Interviewer: The starting design is an 86-residue minibinder against a DNA-(apurinic or apyrimidinic site) lyase from Actinomycetes.

Target: MPEGHTLHRLAGELTLVFGGREVEASSPQGRFAESAALIDGQVLVGAEAWGKHLFVGFPDERFVHIHLGLYGGLEVVAGVPEVPVPRGQVRLRLVAAPAGGSAAFSYADLRGATTCELLTRAERDLVVLRSGPDPLRADADPGLAWERIRRSRAPIGSLLMDQSVLAGVGNVYRAEVLFRHRIDPYRPGNTLRIGQWRAMWDDLVVLMREGVRTGRIDTVRPEHTPEAMGRPPRRDDHGGEVYVYRRNGMPCHVCGRSVRTAELQGRNLFWCSQCQRRYRSRALQ

Starting design: SFVAELQRLLAKGSKKAYGELVKAFRRGIKESDDNLIFVIFAAEEAIKRGKKTGVASKKDLKAIKALLAEAKTKLPEVERRRAAAQ

How does it sit?

Designer: Every structure and binding outcome here is computed, and nothing has been measured. The binder's first and third helices meet around target L129, which touches binder V3, L6, Q7, F38 and F41. The third helix also covers target A122 and L126. Nearby, binder A11, K12 and R49 reach a second patch, formed by target L144, E147, R148 and R151. Each design is compared with its parent, the best one so far.

Interviewer: Binder F38 rests against target A122, D125, L126 and L129. Is F38H likely to strengthen binding?

Designer: No, it probably weakens it greatly, and the binder no longer has a reliable placement. Histidine is smaller and more polar than phenylalanine, and with these neighbours it may cover the target's leucines poorly.

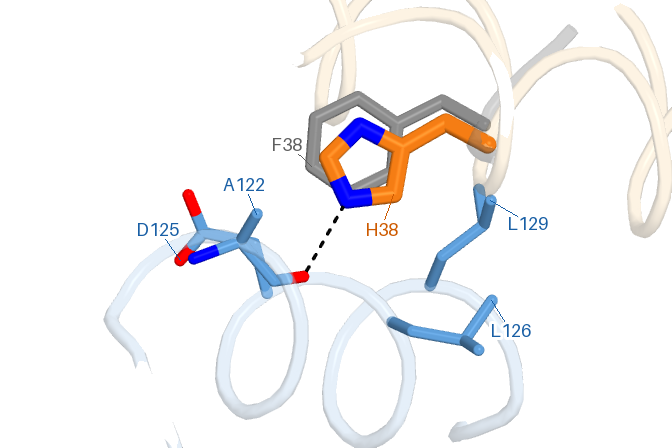
F38H beside target A122, D125, L126 and L129, with the old side chain gray, the new one orange and target residues blue. Dashes in these pictures mark polar contacts in a single prediction; a bond that most other predictions lack is treated as absent in the text.

Interviewer: What does F38D, replacing that same ring, do to complex formation?

Designer: It is predicted to be strongly disfavoured, with no dependable pose. Aspartate probably gives up hydrophobic contact while bringing a negative charge close to target D125.

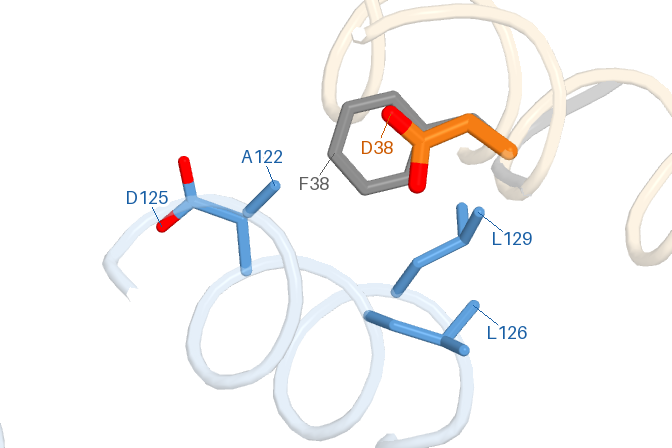
F38D overlaid on the parent's pose, with target A122, D125, L126 and L129.

Interviewer: Binder R8, in the first helix, only grazes target L144. Is R8H an improvement or a regression?

Designer: A large predicted regression, leaving the binder's position uncertain. So faint a contact doesn't explain a loss this big.

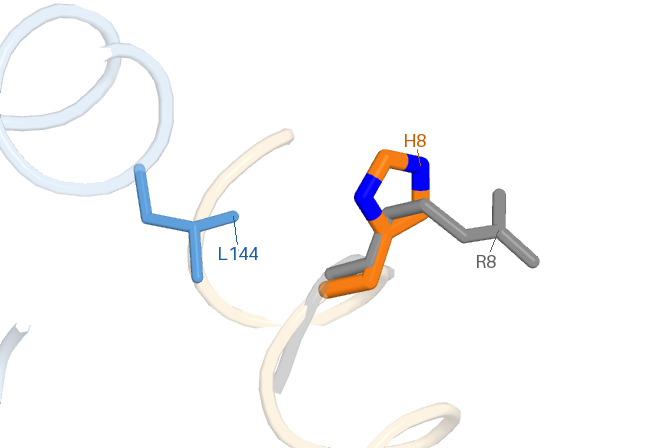
R8H beside target L144.

Interviewer: Binder Q7 hydrogen-bonds to the backbone of target V128 and touches L129. Binder F38 covers the patch around target L126, and binder F41 meets target L126, L129 and R130. Does Q7M/F38H/F41Y tighten or loosen the modelled complex?

Designer: It tightens it greatly in the model, and this becomes the parent. M7 loses the hydrogen bond but lies against both target V128 and L129, which suits a flexible, nonpolar side chain. H38 keeps the phenylalanine's partners and adds a hydrogen bond to the backbone of target A122. Y41 touches the same residues as F41. No single swap can take the credit, but since F38H alone does so badly, histidine's value seems to depend on the accompanying swaps.

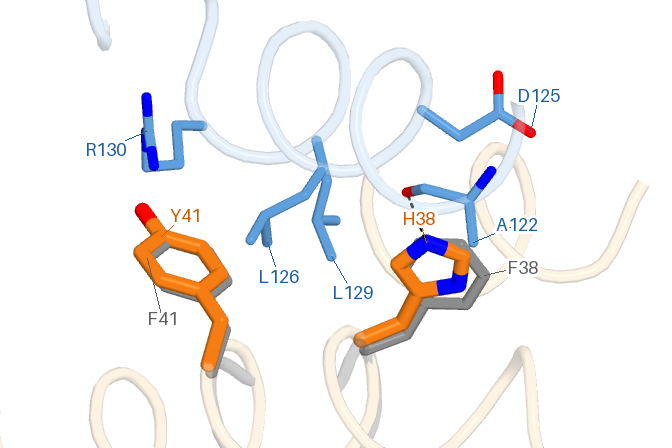
F38H and F41Y with target A122, D125, L126, L129 and R130.

Interviewer: Binder L6 leans on target L129. If L6R were built, would it beat this new parent?

Designer: Probably not; it is expected to fall far short, and no convincing complex emerges. Arginine likely spoils a leucine-to-leucine contact by introducing a charge that is costly to bury.

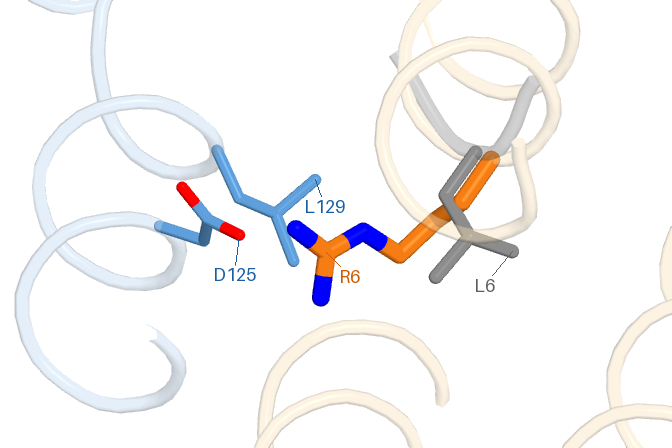
L6R overlaid on the parent's pose, with target D125 and L129.

Interviewer: Binder A11 touches target L144 and hydrogen-bonds through its backbone to target R151. Binder I37 meets target A122, E123 and L126, while binder Y41 covers target L126, L129 and R130. Does A11V/I37L/Y41W make a weaker binder?

Designer: Yes, far weaker by prediction, with no settled placement. Valine and tryptophan add bulk and leucine moves a branch, so crowding is plausible, though the effects can't be separated.

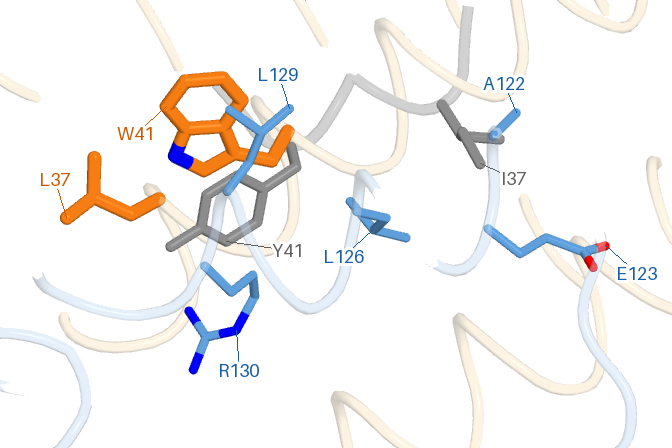
Y41W and I37L with target A122, E123, L126, L129 and R130.

Interviewer: Binder R49, in the third helix, lies against target R148, putting like charges close together. Is R49I likely to strengthen binding?

Designer: No, it probably weakens it severely, and the pose becomes unreliable. Charge repulsion alone would suggest the opposite. Arginines can stack their flat ends together, so perhaps the long side chain supplies packing that isoleucine cannot reach.

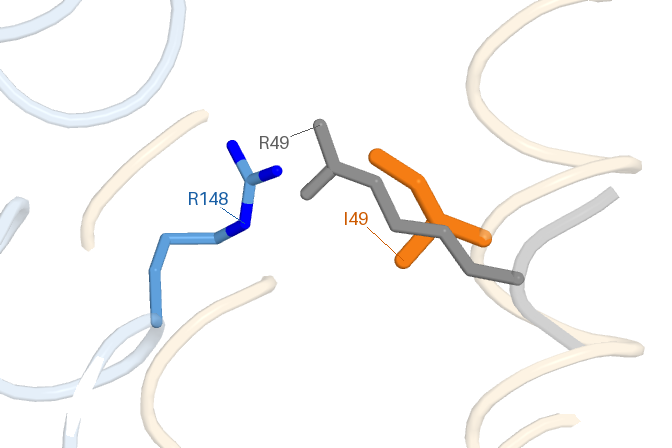
R49I overlaid on the parent's pose, with target R148.

Interviewer: Binder H38 hydrogen-bonds to target A122 and also contacts D125, L126 and L129. What is the prediction for H38L?

Designer: Complex formation is predicted to be about unaffected, so the parent keeps H38. Leucine still touches target D125, L126 and L129 but loses A122, and binder M7 loses target V128. Nonpolar packing may make up the difference, which suggests the hydrogen bond is dispensable.

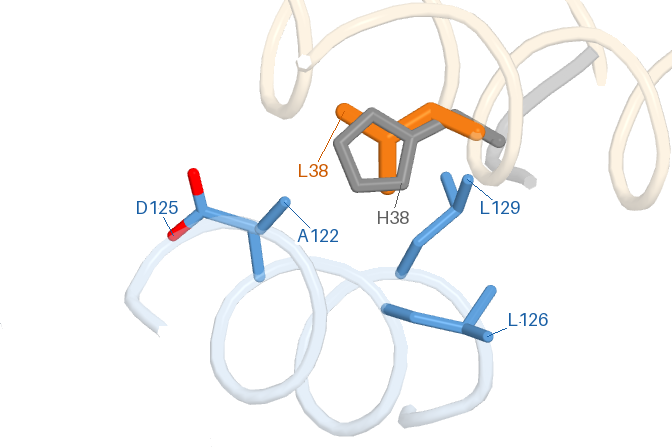
H38L with target A122, D125, L126 and L129.

Interviewer: Binder L10, in the first helix, just brushes target L129. Is L10A a step forward or back?

Designer: A long step back in predicted binding, without a trustworthy pose. The light contact hardly accounts for that. Leucine may also support the binder's own helix packing, where alanine would leave a gap.

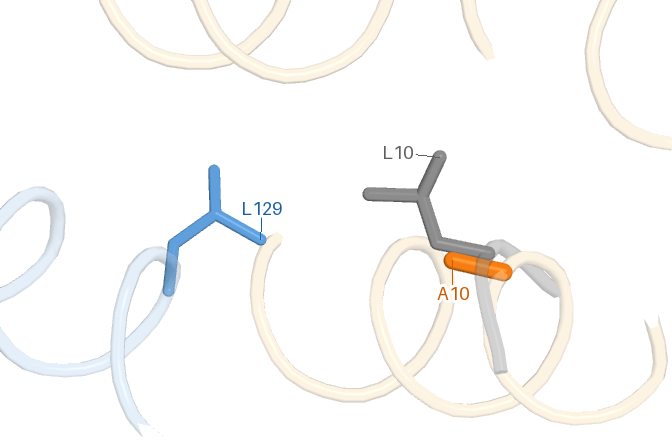
L10A overlaid on the parent's pose, with target L129.

Interviewer: Returning to binder L6 and its contact with target L129, does L6I tighten or loosen the complex?

Designer: It loosens the modelled complex sharply, leaving no clear arrangement. Isoleucine is just as hydrophobic but branches nearer the backbone. With arginine also faring badly, this position seems to need leucine's shape as well as its greasiness.

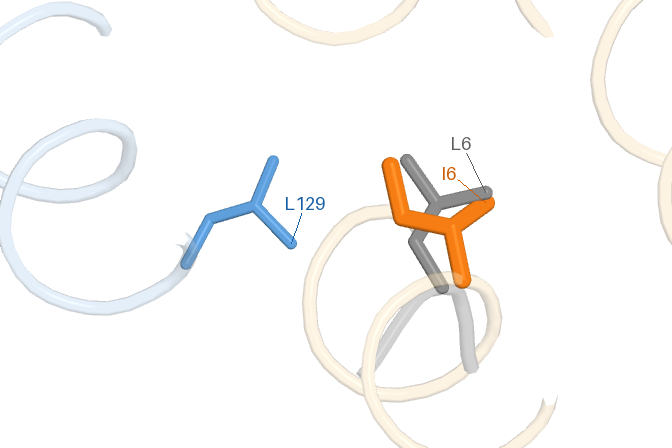
L6I overlaid on the parent's pose, with target L129.

Interviewer: Binder S14 is in a loop, with no lasting target contact. Binder D34 touches target A122, and binder I37 meets target A122, E123 and L126. Would S14E/D34N/I37P beat the parent?

Designer: Probably not; it is predicted to fall far short and can't be placed reliably. Proline lacks the backbone hydrogen that helices use for bonding and could distort the third helix, but either other swap may contribute.

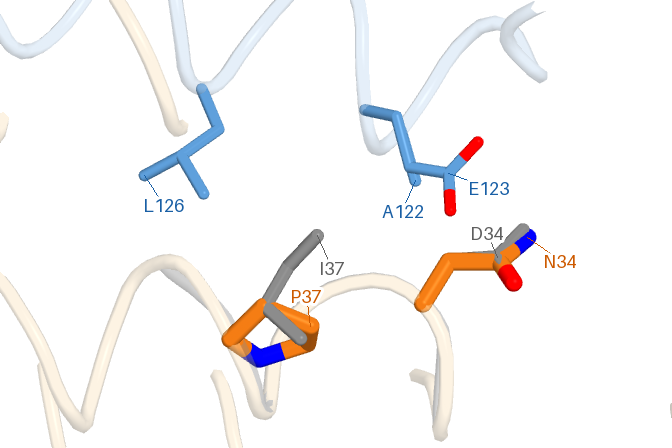
I37P and D34N overlaid on the parent's pose, with target A122, E123 and L126.

Interviewer: H38F restores the starting residue where binder H38 hydrogen-bonds to target A122. Does that make a weaker binder?

Designer: Yes, weaker in the prediction. Phenylalanine still contacts target A122, D125, L126 and L129, but the hydrogen bond is gone. That can't be the whole reason, because leucine also lacks it and ties. Perhaps the larger ring fits less comfortably once binder M7 and Y41 are present.

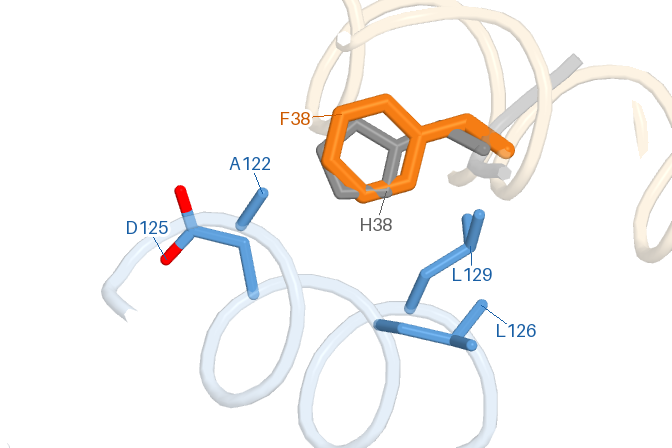
H38F with target A122, D125, L126 and L129.

Interviewer: Binder A11 contacts target L144 and R151, and G13 in the binder's loop skims that same arginine. Binder Y41 lies on target L126, L129 and R130. Is A11L/G13I/Y41M likely to strengthen binding?

Designer: No, it probably weakens it a great deal, and the docking is uncertain. Larger residues could crowd the approach to target R151, the loop may need glycine's flexibility, and methionine lacks tyrosine's flat face. Any of these could be responsible.

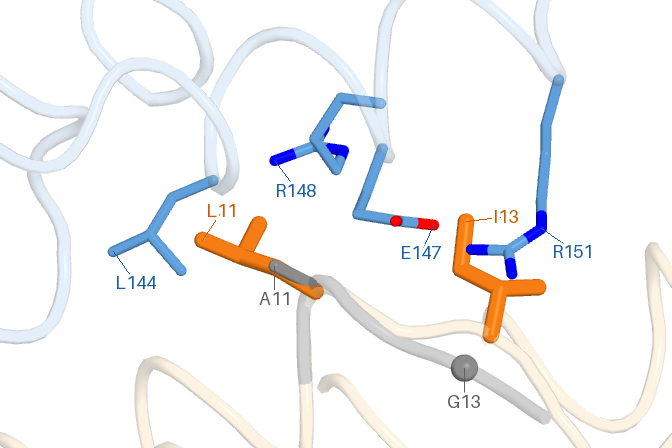
A11L and G13I overlaid on the parent's pose, with target L144, E147, R148 and R151.

Interviewer: Binder M7 rests on target V128 and L129, and binder Y41 on target L126, L129 and R130. K23, in the binder's second helix, has no consistent target contact. How does M7Q/K23E/Y41F affect complex formation?

Designer: It is predicted to be heavily disfavoured, with no credible pose. Apart from K23E, this recreates the lone F38H design. That fits the idea that H38 needs M7, Y41 or both, although the charge reversal could hurt too.

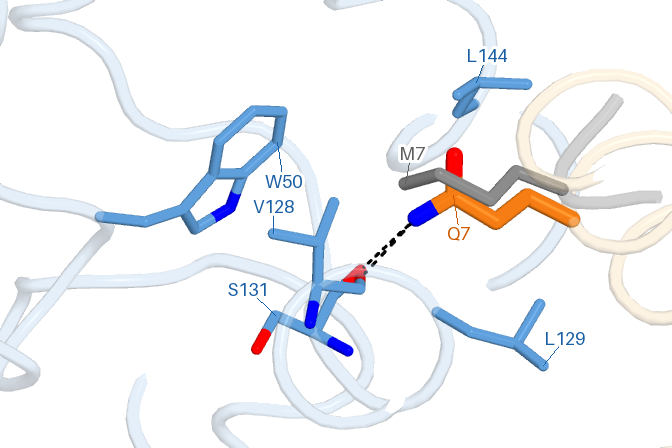
M7Q with target W50, V128, L129, S131 and L144.

Interviewer: Binder I37, H38 and Y41 together line the target helix from A122 to R130, and all touch its L126. Is I37V/H38F/Y41S an improvement or a regression?

Designer: A major predicted regression, with the placement unresolved. H38F is already unfavourable alone, and shrinking the other two side chains probably strips away much of the cover over target L126.

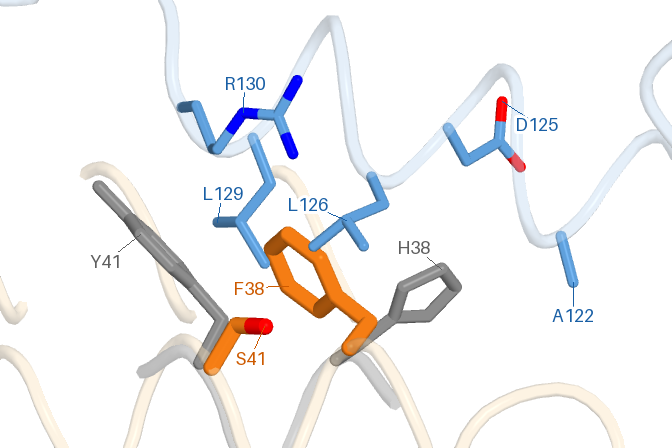
H38F and Y41S overlaid on the parent's pose, with target A122, D125, L126, L129 and R130.

Interviewer: Binder F25, in the second helix, makes no sustained contact with the target. Does F25L tighten or loosen the complex?

Designer: It tightens the modelled complex, and this design becomes the parent. L25 makes no sustained target contact either, so the interface doesn't explain the gain. Leucine might let the binder's helices settle together more favourably.

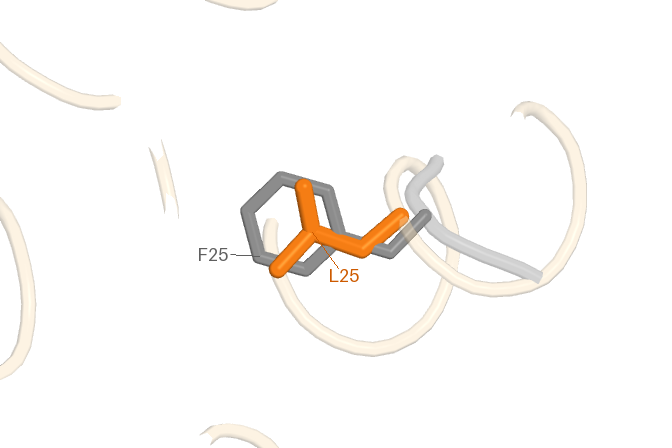
F25L, with no target residue close enough to be drawn.

Interviewer: Binder D34 touches target A122. If D34N were built, would it beat that parent?

Designer: Probably not; predicted binding falls far short, with no well-defined pose. Asparagine is nearly the same size, so packing offers little explanation. Aspartate's charge may stabilise the beginning of the third helix. It also means proline needn't be the only culprit in S14E/D34N/I37P.

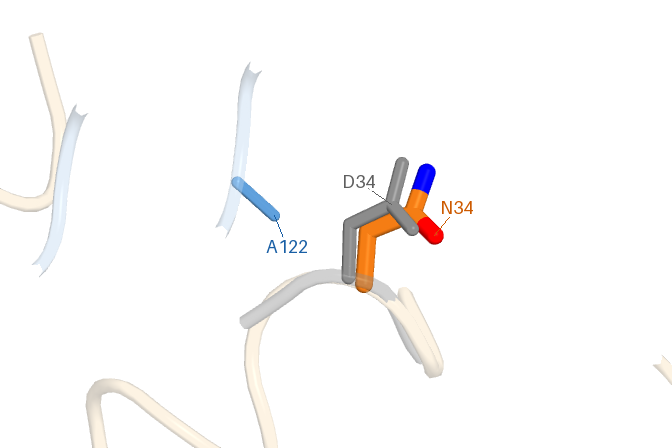
D34N overlaid on the parent's pose, with target A122.

Interviewer: Which design comes out best overall?

Designer: The one carrying Q7M/F25L/F38H/F41Y. It is predicted to bind far better than the start, and its interface is modelled with confidence.

Final design: SFVAELMRLLAKGSKKAYGELVKALRRGIKESDDNLIHVIYAAEEAIKRGKKTGVASKKDLKAIKALLAEAKTKLPEVERRRAAAQ

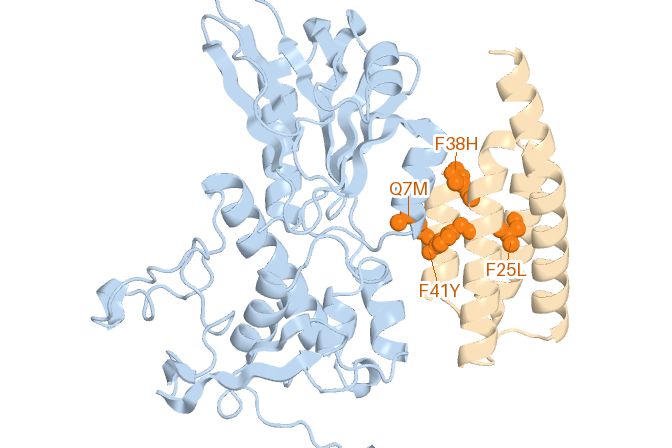
The whole final complex, with the target pale blue, the binder pale orange and the side chains that differ from the start as orange spheres.

Interviewer: What does this target want from a binder?

Designer: The predictions favour a closely fitted, mostly nonpolar surface around target L126 and L129. The binder's first helix supplies V3, leucine specifically at 6 and flexible methionine at 7, with L10 alongside. Its third helix supplies I37, histidine or leucine at 38, and an aromatic tyrosine at 41. M7, H38 and Y41 are best taken as a set, since histidine is favoured only in that company.

At the edges, the favoured design keeps a small A11, with its backbone and that of K12 hydrogen-bonding to target R151. It also keeps binder R8 by target L144, binder D34 by target A122, and binder R49 by target R148 despite the like charges. Away from the interface, leucine is preferred to phenylalanine at binder position 25.

The predictions argue against arginine at 6, aspartate at 38 and trimming L10. Added bulk at 11 and 13, proline at 37 and losing the ring at 41 also look risky, though those appear only in combined swaps. Even conservative swaps such as L6I and D34N are best avoided, as both carry large predicted losses.